A nanobody against a long-chain-fatty-acid–CoA ligase

The starting design is a nanobody that meets its target with all three CDR loops. Its sequence is: EVQLQASGGGLVQPGGSLRLSCAASGIDFEILEMSWYRQAPGKQREVVATIDPRGSTNYQDSVEGRFTISRDMAKNTVYLQMNSLKPEDTAVYFCNARLRSSMLVGYWGQGTQVTVSS

The target is a long-chain-fatty-acid–CoA ligase from Pseudomonadota, possibly just one domain of it: MQNKIELDVIEPESVSSLHGLFVERVRRSPDLGAYRYFDAPRNEWQALTWAQMAEQTARWQAALIGERLNPGDRVGIMLRNCPQWIMFDQAALSLGLVVVPLYTVDRPDSVAYITQDSGMRVLLIETREQWQALRGVAGHMETVQRFVSLDTFADESEPRLTSASTWLPTQAALQPEPSCDVHALATIMYTSGTTGKPKGVMLSHRNILANARRAQDFRCPSR

The two are predicted to dock like this:
Amino acid sequence: MQNKIELDVIEPESVSSLHGLFVERVRRSPDLGAYRYFDAPRNEWQALTWAQMAEQTARWQAALIGERLNPGDRVGIMLRNCPQWIMFDQAALSLGLVVVPLYTVDRPDSVAYITQDSGMRVLLIETREQWQALRGVAGHMETVQRFVSLDTFADESEPRLTSASTWLPTQAALQPEPSCDVHALATIMYTSGTTGKPKGVMLSHRNILANARRAQDFRCPSR
Amino acid sequence: EVQLQASGGGLVQPGGSLRLSCAASGIDFEILEMSWYRQAPGKQREVVATIDPRGSTNYQDSVEGRFTISRDMAKNTVYLQMNSLKPEDTAVYFCNARLRSSMLVGYWGQGTQVTVSS
């Protein structure tokens, strides 16, 4: 080590997956603050440490294991920036799943198209209002076996819909990631495309990890 | 190689305006989440504004209504229009780019100084 005591860089070559990077950060820095969130019942900001992020990710992992998916299956996230985005993302990656980001402003027709084009199995959404917008196209999202909402509510007309409060176990232990080929697909990021239909940009674990050294350096400047 | 080039800082009187620019190269701009951060002397670096790949924006409470983040996809550039500037807006401003699907990957530009004083 060349006197890098002020910069704790995880060598990208020392991990074989994006989840491997997360696990190593948790191991090195369990008590450091990772993410902040607003605790509405207490009307105050709270921080999640890396250890707490891992504990929460374990709950999402256990729920996803219950869906009996296979490595390479696609799962979607339609949330605003929040710690749950990361928890689900890491849980999915830990199981060899491929994450497909969607955005809260995406039109229902675009969401339906992306789910079919990607072959998405599980879709995580945030609010009852988002579900009301999507329910009219849910019949076109035939590959989806489960819709999960962060809001707690029910829709008896859609048996695939559940709330995170019901779907997640109270607690779980994070299971080890199976062996991962660094060249395996990690995410498909859809763009607007030149033809008016969204196009998927495919990124492997290696594609994203190749930039991780510079990103860690930028985030933790040595000065 | 990813590079972020921030510019547009300067000295301005209270109530004045500035526009910061950050040009990105070496990466697909369409998939990036772009942010402006600032760091005042003796303070921690804090996020000021963010724009996601769909153009949706988020602002720190203290700047909402006064600052506007925007982008030009043809120039691979993100902007921060700062209006109604106050002395407490004095800081070094940094642009940041990250891939949303990776929690540990982000790129920083060099800072540009903004000074608001009478």
């Amino acid at each position: 080590m060349q006197n890098k005591i002020e910069l704790d860089v995880i060598e990208p070559e020392s991990v074989s997956s994006l989840h491997g990077l997360f696990v190593e950060r948790v191991r090195r820095s369990p008590d450091l603050g990772a993410y902040r969130y607003f605790d509405a019942p207490r009307n105050e900001w709270q921080a999640l440490t890396w250890a707490q992020m891992a504990e929460q990710t374990a709950r999402w992992q256990a729920a996803l294991i219950g869906e009996r998916l296979n490595p390479g299956d696609r799962v979607g996230i339609m949330l605003r920036n929040c710690p749950q985005w990361i928890m689900f993302d890491q849980a999915a990656l830990s199981l060899g799943l491929v994450v497909v980001p969607l955005y809260t402003v995406d039109r229902p027709d675009s969401v339906a198209y992306i789910t079919q084009d990607s072959g998405m199995r599980v879709l995580l959404i945030e609010t009852r209002e988002q579900w009301q917008a999507l329910r009219g196209v849910a019949g076109h999202m035939e590959t989806v076996q489960r819709f999960v909402s962060l809001d707690t509510f029910a829709d008896e007309s859609e048996p695939r819909l559940t709330s995170a409060s019901t779907w997640l176990p109270t607690q779980a232990a994070l299971q080890p990631e199976p062996s991962c080929d660094v060249h395996a697909l990690a995410t498909i990021m859809y763009t607007s495309g030149t033809t008016g239909k969204p196009k998927g940009v495919m990124l492997s674990h290696r594609n994203i990890l190749a930039n991780a050294r510079r990103a860690q350096d930028f985030r933790c400047p040595s000065r | 190689e990813v590079q972020l080039q921030a510019s547009g800082g300067g000295l301005v009187q209270p109530g004045g305006s500035l526009r910061l620019s950050c040009a990105a190269s070496g990466i697909d701009f369409e998939i990036l989440e772009m942010s402006w951060y600032r760091q005042a002397p003796g303070k921690q670096r804090e996020v000021v504004a963010t724009i996601d790949p769909r153009g949706s924006t988020n602002y720190q409470d203290s700047v909402e209504g006064r600052f506007t983040i925007s982008r030009d996809m043809a120039k691979n550039t993100v902007y921060l229009q700062m209006n109604s500037l106050k002395p407490e807006d004095t800081a070094v401003y940094f642009c940041n780019a990250r891939l949303r699907s990776s929690m540990l990957v982000g790129y920083w530009g060099q800072g540009t100084q903004v000074t608001v004083s009478s």

All structures and changes in binding described here are computational predictions rather than experimental observations. Numbering runs sequentially along each chain, without an antibody scheme.

In CDR1, E30 rests on target T191, and I31 on target M189 and L203. CDR2 gathers around target Y103, with binder R54 also forming a salt bridge to target D106. In CDR3, R100 lies against target W85 and Y103, M103 against target F22 and Q90, and Y107 hydrogen-bonds to target N211. Each step mutates the reference, meaning the best binder so far.

Step 1. With R100F, S102T, M103E and Y107W, predicted affinity falls sharply. The variant cannot be placed reliably, so only the old contacts offer clues. Phenylalanine cannot reproduce R100's hydrogen bonds to target N81 and the L79 backbone, and glutamate brings a charge where methionine lay against target F22. Either could be costly.

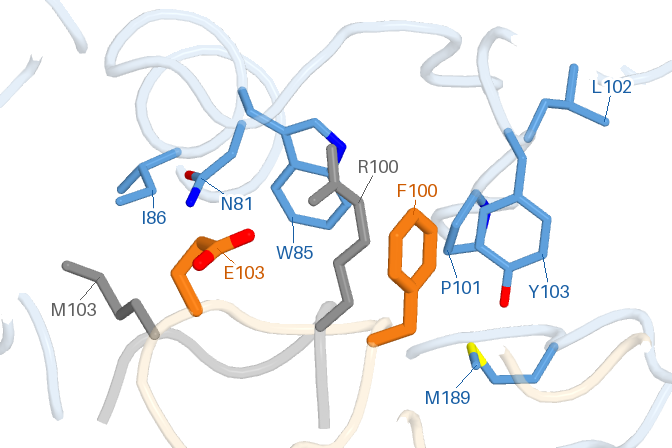
R100F and M103E near target N81, W85 and Y103, with old side chains gray, new ones orange and target residues blue. The close-ups each come from a single predicted structure, whose polar contacts are dashed; the description keeps to bonds found in a majority of the models.

Step 2. R100N, S102V, L104M and G106L together are expected to reduce affinity. V102 finds target I208 and M104 finds target P221, while L106 only grazes the surface. The shorter N100 keeps target W85 but gives up target Y103 and the arginine's hydrogen bonds, which may outweigh the new packing.

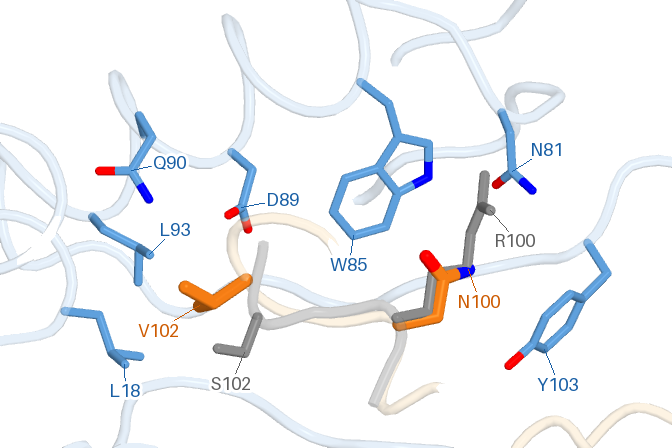
R100N and S102V with target L18, N81, W85 and Y103.

Step 3. With S102Y, L104I and V105I, predicted affinity rises, and this becomes the reference. Where serine had no stable partner, Y102 lies against target L18, L21 and F22. I104 settles on target N81, W85 and I86, and I105 firms up a glancing contact with target N211 and A215. An aromatic ring suits the leucine and phenylalanine patch, but all three mutations add packing and may share the credit.

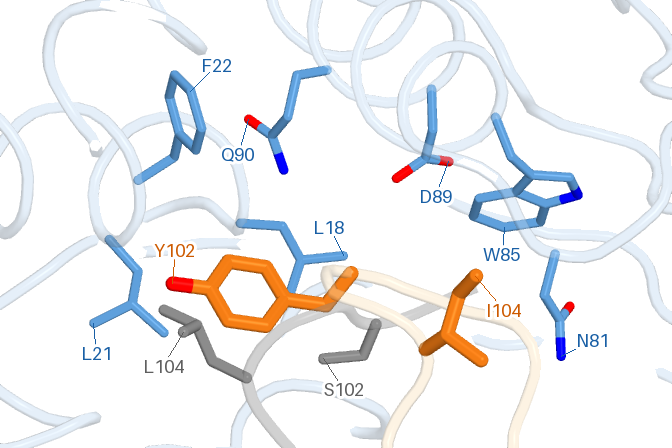
S102Y and L104I with target L18, L21, F22, N81 and W85.

Step 4. The variant carrying S101R, I105L and G106N is predicted to bind much worse. R101 leaves target I208 for target W85 and a salt bridge with D89, but the nanobody shifts and its R100 loses target W85. L105 only brushes the helix around target N211. The new ion pair apparently cannot pay for the disturbed packing.

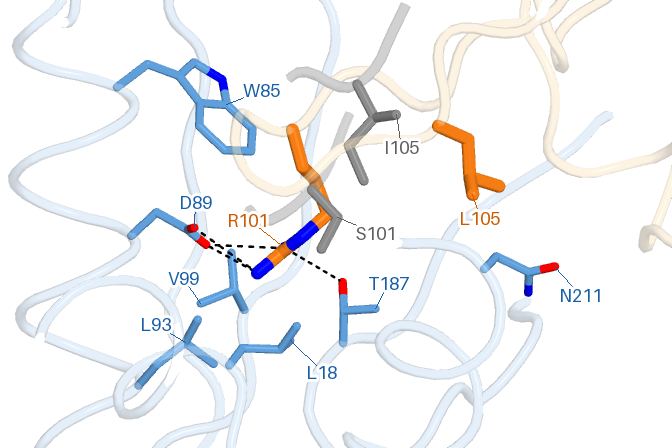
S101R and I105L with target W85, D89 and N211.

Step 5. D28K, E30F, S101L and G106R greatly decrease predicted affinity, leaving no dependable placement. E30F removes the carboxylate that pairs with target K199 in the reference, and D28K puts a positive charge into the same loop. That seems a poor match for a target lysine, although the added bulk in CDR3 could also contribute.

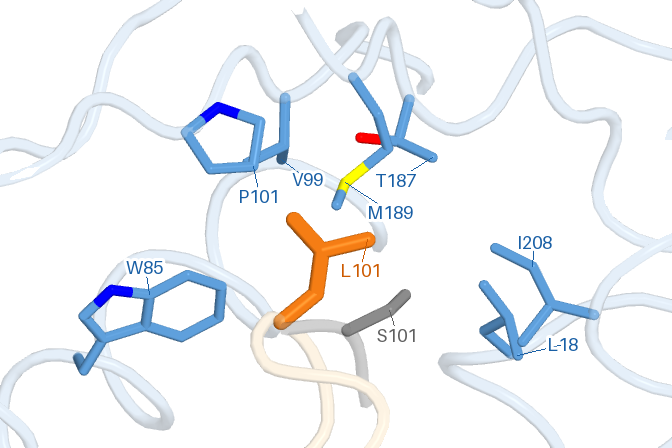
S101L among target W85, M189 and I208.

Step 6. After S56F, S101Y and M103Y, predicted binding is strongly reduced. Each ring finds partners: F56 around target V105, Y101 around target W85, and binder Y103 on target A215 and F218. However, the methionine's contacts with target F22, W50 and I86 disappear, the binder moves, and its R54 and R100 lose hydrogen bonds to the target backbone. The rings seem to fit only at the expense of existing anchors.

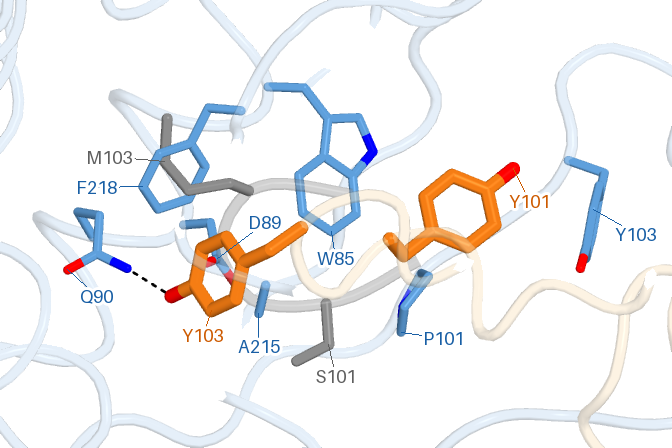
S101Y and M103Y with target W85, P101, A215 and F218.

Step 7. E30D, G106A and Y107V are expected to reduce affinity substantially. D30 preserves the salt bridge to target K199 but no longer reaches target V201. V107 still touches target R214 but cannot make tyrosine's hydrogen bond to target N211. Shorter reach may matter, yet new hydrogen bonds appear elsewhere, and the contacts do not fully explain so large a drop.

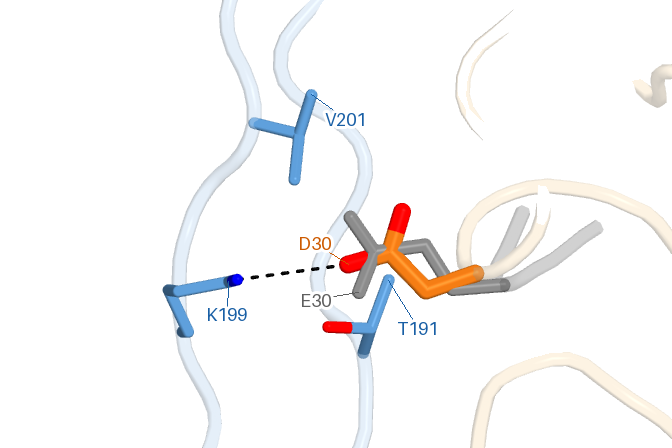
E30D beside target T191, K199 and V201.

Step 8. With E33L, R100F and S101D, predicted affinity falls steeply. F100 and D101 both touch target W85, but the arginine's hydrogen bonds and the serine's contact with target I208 are gone. As the binder repositions, L99 leaves target M189 and M103 leaves target I86. A carboxylate is probably also expensive to bury in these largely nonpolar surroundings.

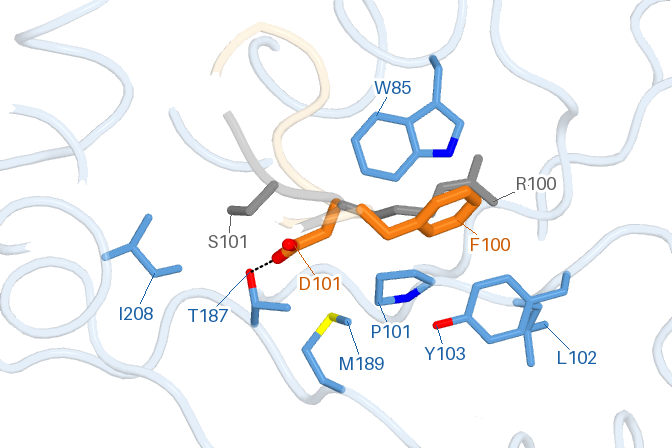
R100F and S101D with target W85, Y103, M189 and I208.

Step 9. I31V, R54V and M103V give a design predicted to bind far worse, with no trustworthy pose. All three shorten side chains engaged in the interface. Valine at 54 can neither pair with target D106 nor donate a side-chain hydrogen bond to the target Y190 backbone, and the other valines presumably fill their hydrophobic sites less well.

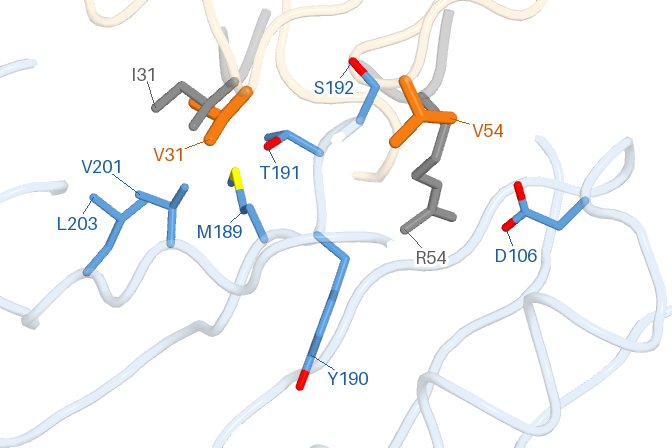
R54V and I31V, overlaid on the earlier design's pose, with target D106, Y190, V201 and L203.

Step 10. On introducing I27R, R98I and S101N, predicted affinity decreases greatly. Positions 27 and 98 lose only marginal contacts, while N101 abandons target I208 and merely skims target W85 and I86. The binder shifts, with the same losses at L99 and M103 as in step 8. This casts suspicion on position 101, though the other mutations could alter loop shape.

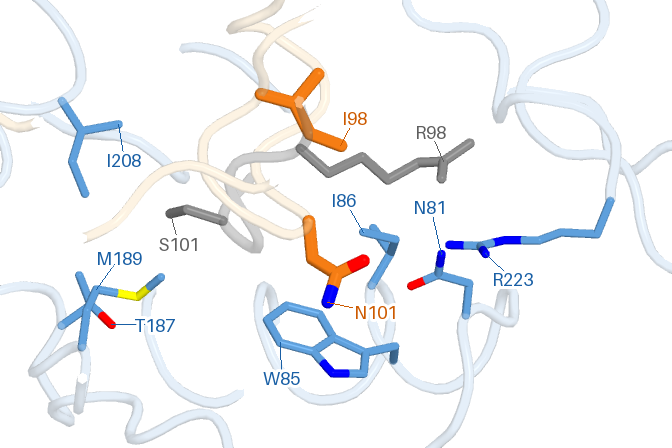
S101N and R98I with target N81, W85, I86 and I208.

Step 11. R54Y, Y102W and G106A leave predicted binding much reduced. No reliable arrangement emerges, so the new side chains cannot be assessed individually. As in step 9, the positive charge facing target D106 is removed, which is a plausible cause.

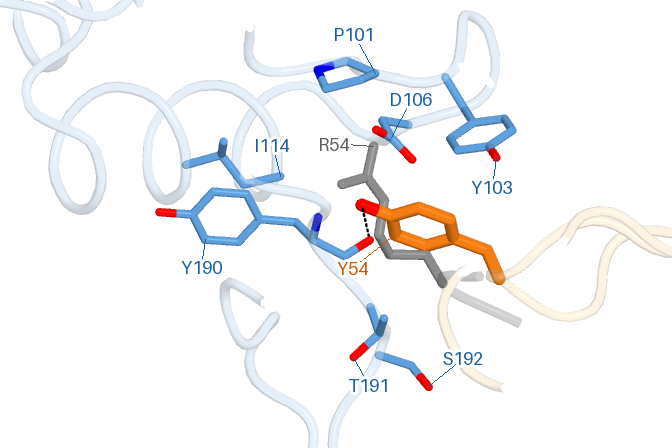
R54Y near target Y103, D106 and Y190.

Step 12. D52M, P53L, Y102W and I104V are expected to enhance affinity, and all four pass into the new reference. M52 extends from target Y103 to V105, while L53 adds target M189 and hydrogen-bonds through its backbone to target Y103. Neighbouring R54 gains target I114, S192 and P198. W102 keeps target L18 and L21, trades F22 for Q216, and hydrogen-bonds to the L18 backbone. These gains apparently outweigh V104 losing contact and R100 letting go of target L79, N81 and W85. Tryptophan alone is therefore unlikely to explain step 11.

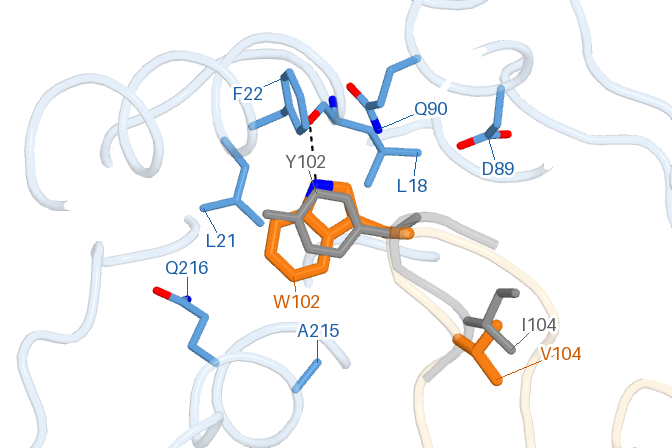
Y102W and I104V with target L18, L21, F22 and Q216.

Step 13. With R54F, G55F, S56Q and R100P, predicted affinity falls heavily, and the binder's placement becomes uncertain. Both arginines lose their polar chemistry, including R100, which in the reference hydrogen-bonds to the target L102 backbone. Replacing a glycine and introducing a proline may also strain the loops.

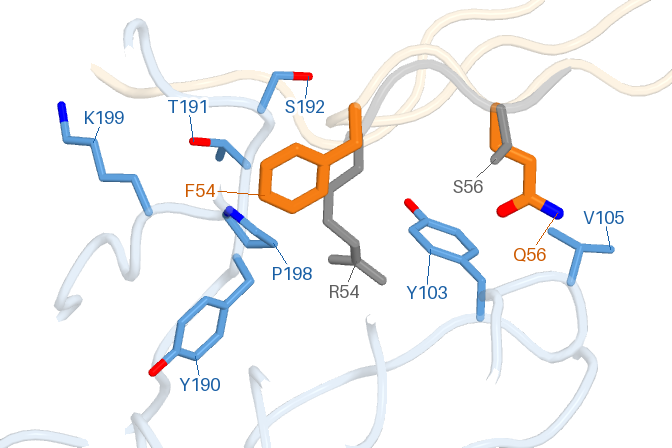
R54F and S56Q, overlaid on the earlier design's pose, with target Y103, V105, Y190 and S192.

Step 14. The combination M52D, W102M, M103P and I105V is predicted to bind much worse. M102 leaves target L18 and L21 for I208 and A212, and P103 loses target W50 and scarcely reaches I86. The reversions also shed contacts, D52 with target V105 and binder V105 with target N211. Packing thins at every mutated site, so the cost is probably shared.

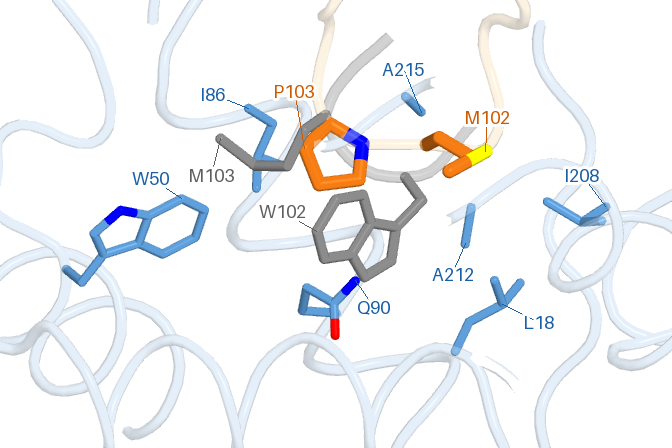
W102M and M103P with target L18, W50, I86 and I208.

Step 15. L53Y, S101V and I105E sharply decrease predicted affinity. Y53 keeps its backbone hydrogen bond to target Y103, and V101 even adds target T187 and M189. But binder R54 loses target I114 and P198, and binder L99 loses target M189, suggesting that the larger side chains crowd their neighbours. E105 gives up isoleucine's packing and approaches target D217, where like charges may repel.

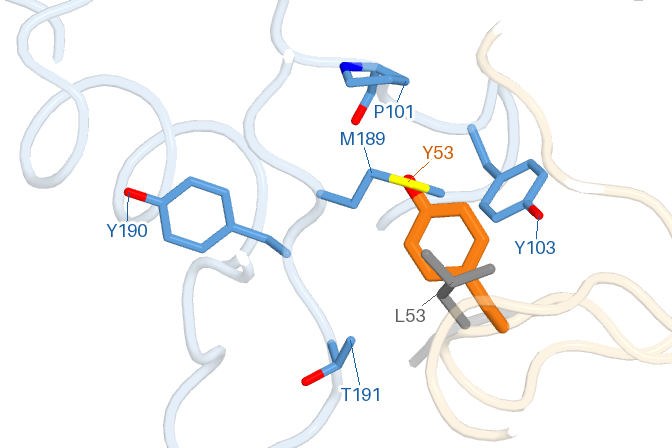
L53Y beside target Y103, M189, Y190 and T191.

The best design comes from step 12 and is predicted to bind far better than the start, with a confidently modelled interface. It carries D52M, P53L, S102W, L104V and V105I: EVQLQASGGGLVQPGGSLRLSCAASGIDFEILEMSWYRQAPGKQREVVATIMLRGSTNYQDSVEGRFTISRDMAKNTVYLQMNSLKPEDTAVYFCNARLRSWMVIGYWGQGTQVTVSS

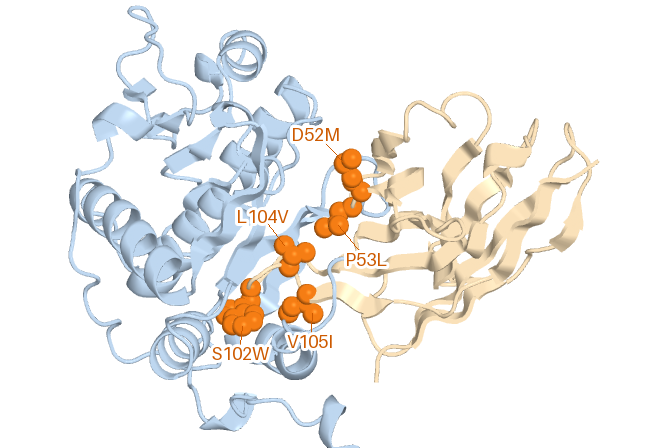
The final complex, with the target pale blue, the binder pale orange and side chains that differ from the start as orange spheres.

The predictions favor hydrophobic packing built around preserved polar anchors, although no mutation is tested alone and each assignment is an inference. In CDR2, they favor arginine at 54 for target D106 and the Y190 backbone, beside methionine and leucine at 52 and 53 covering target Y103. In CDR3, they favor a large aromatic at 102 for target L18 and L21, methionine at 103 for target W50 and I86, and isoleucine at 105 for target N211 and A215. Position 104 can do without a stable contact. They also favor keeping R100 against target Y103, E30 paired with target K199, I31 on target V201 and L203, and Y107 hydrogen-bonded to target N211.

The changes to avoid are replacing R54 or R100, putting acids at 103 or 105, and enlarging S101 or G106, since every variant containing one has lower predicted affinity. On this surface, a new contact is best weighed against what it displaces from the neighbouring residues.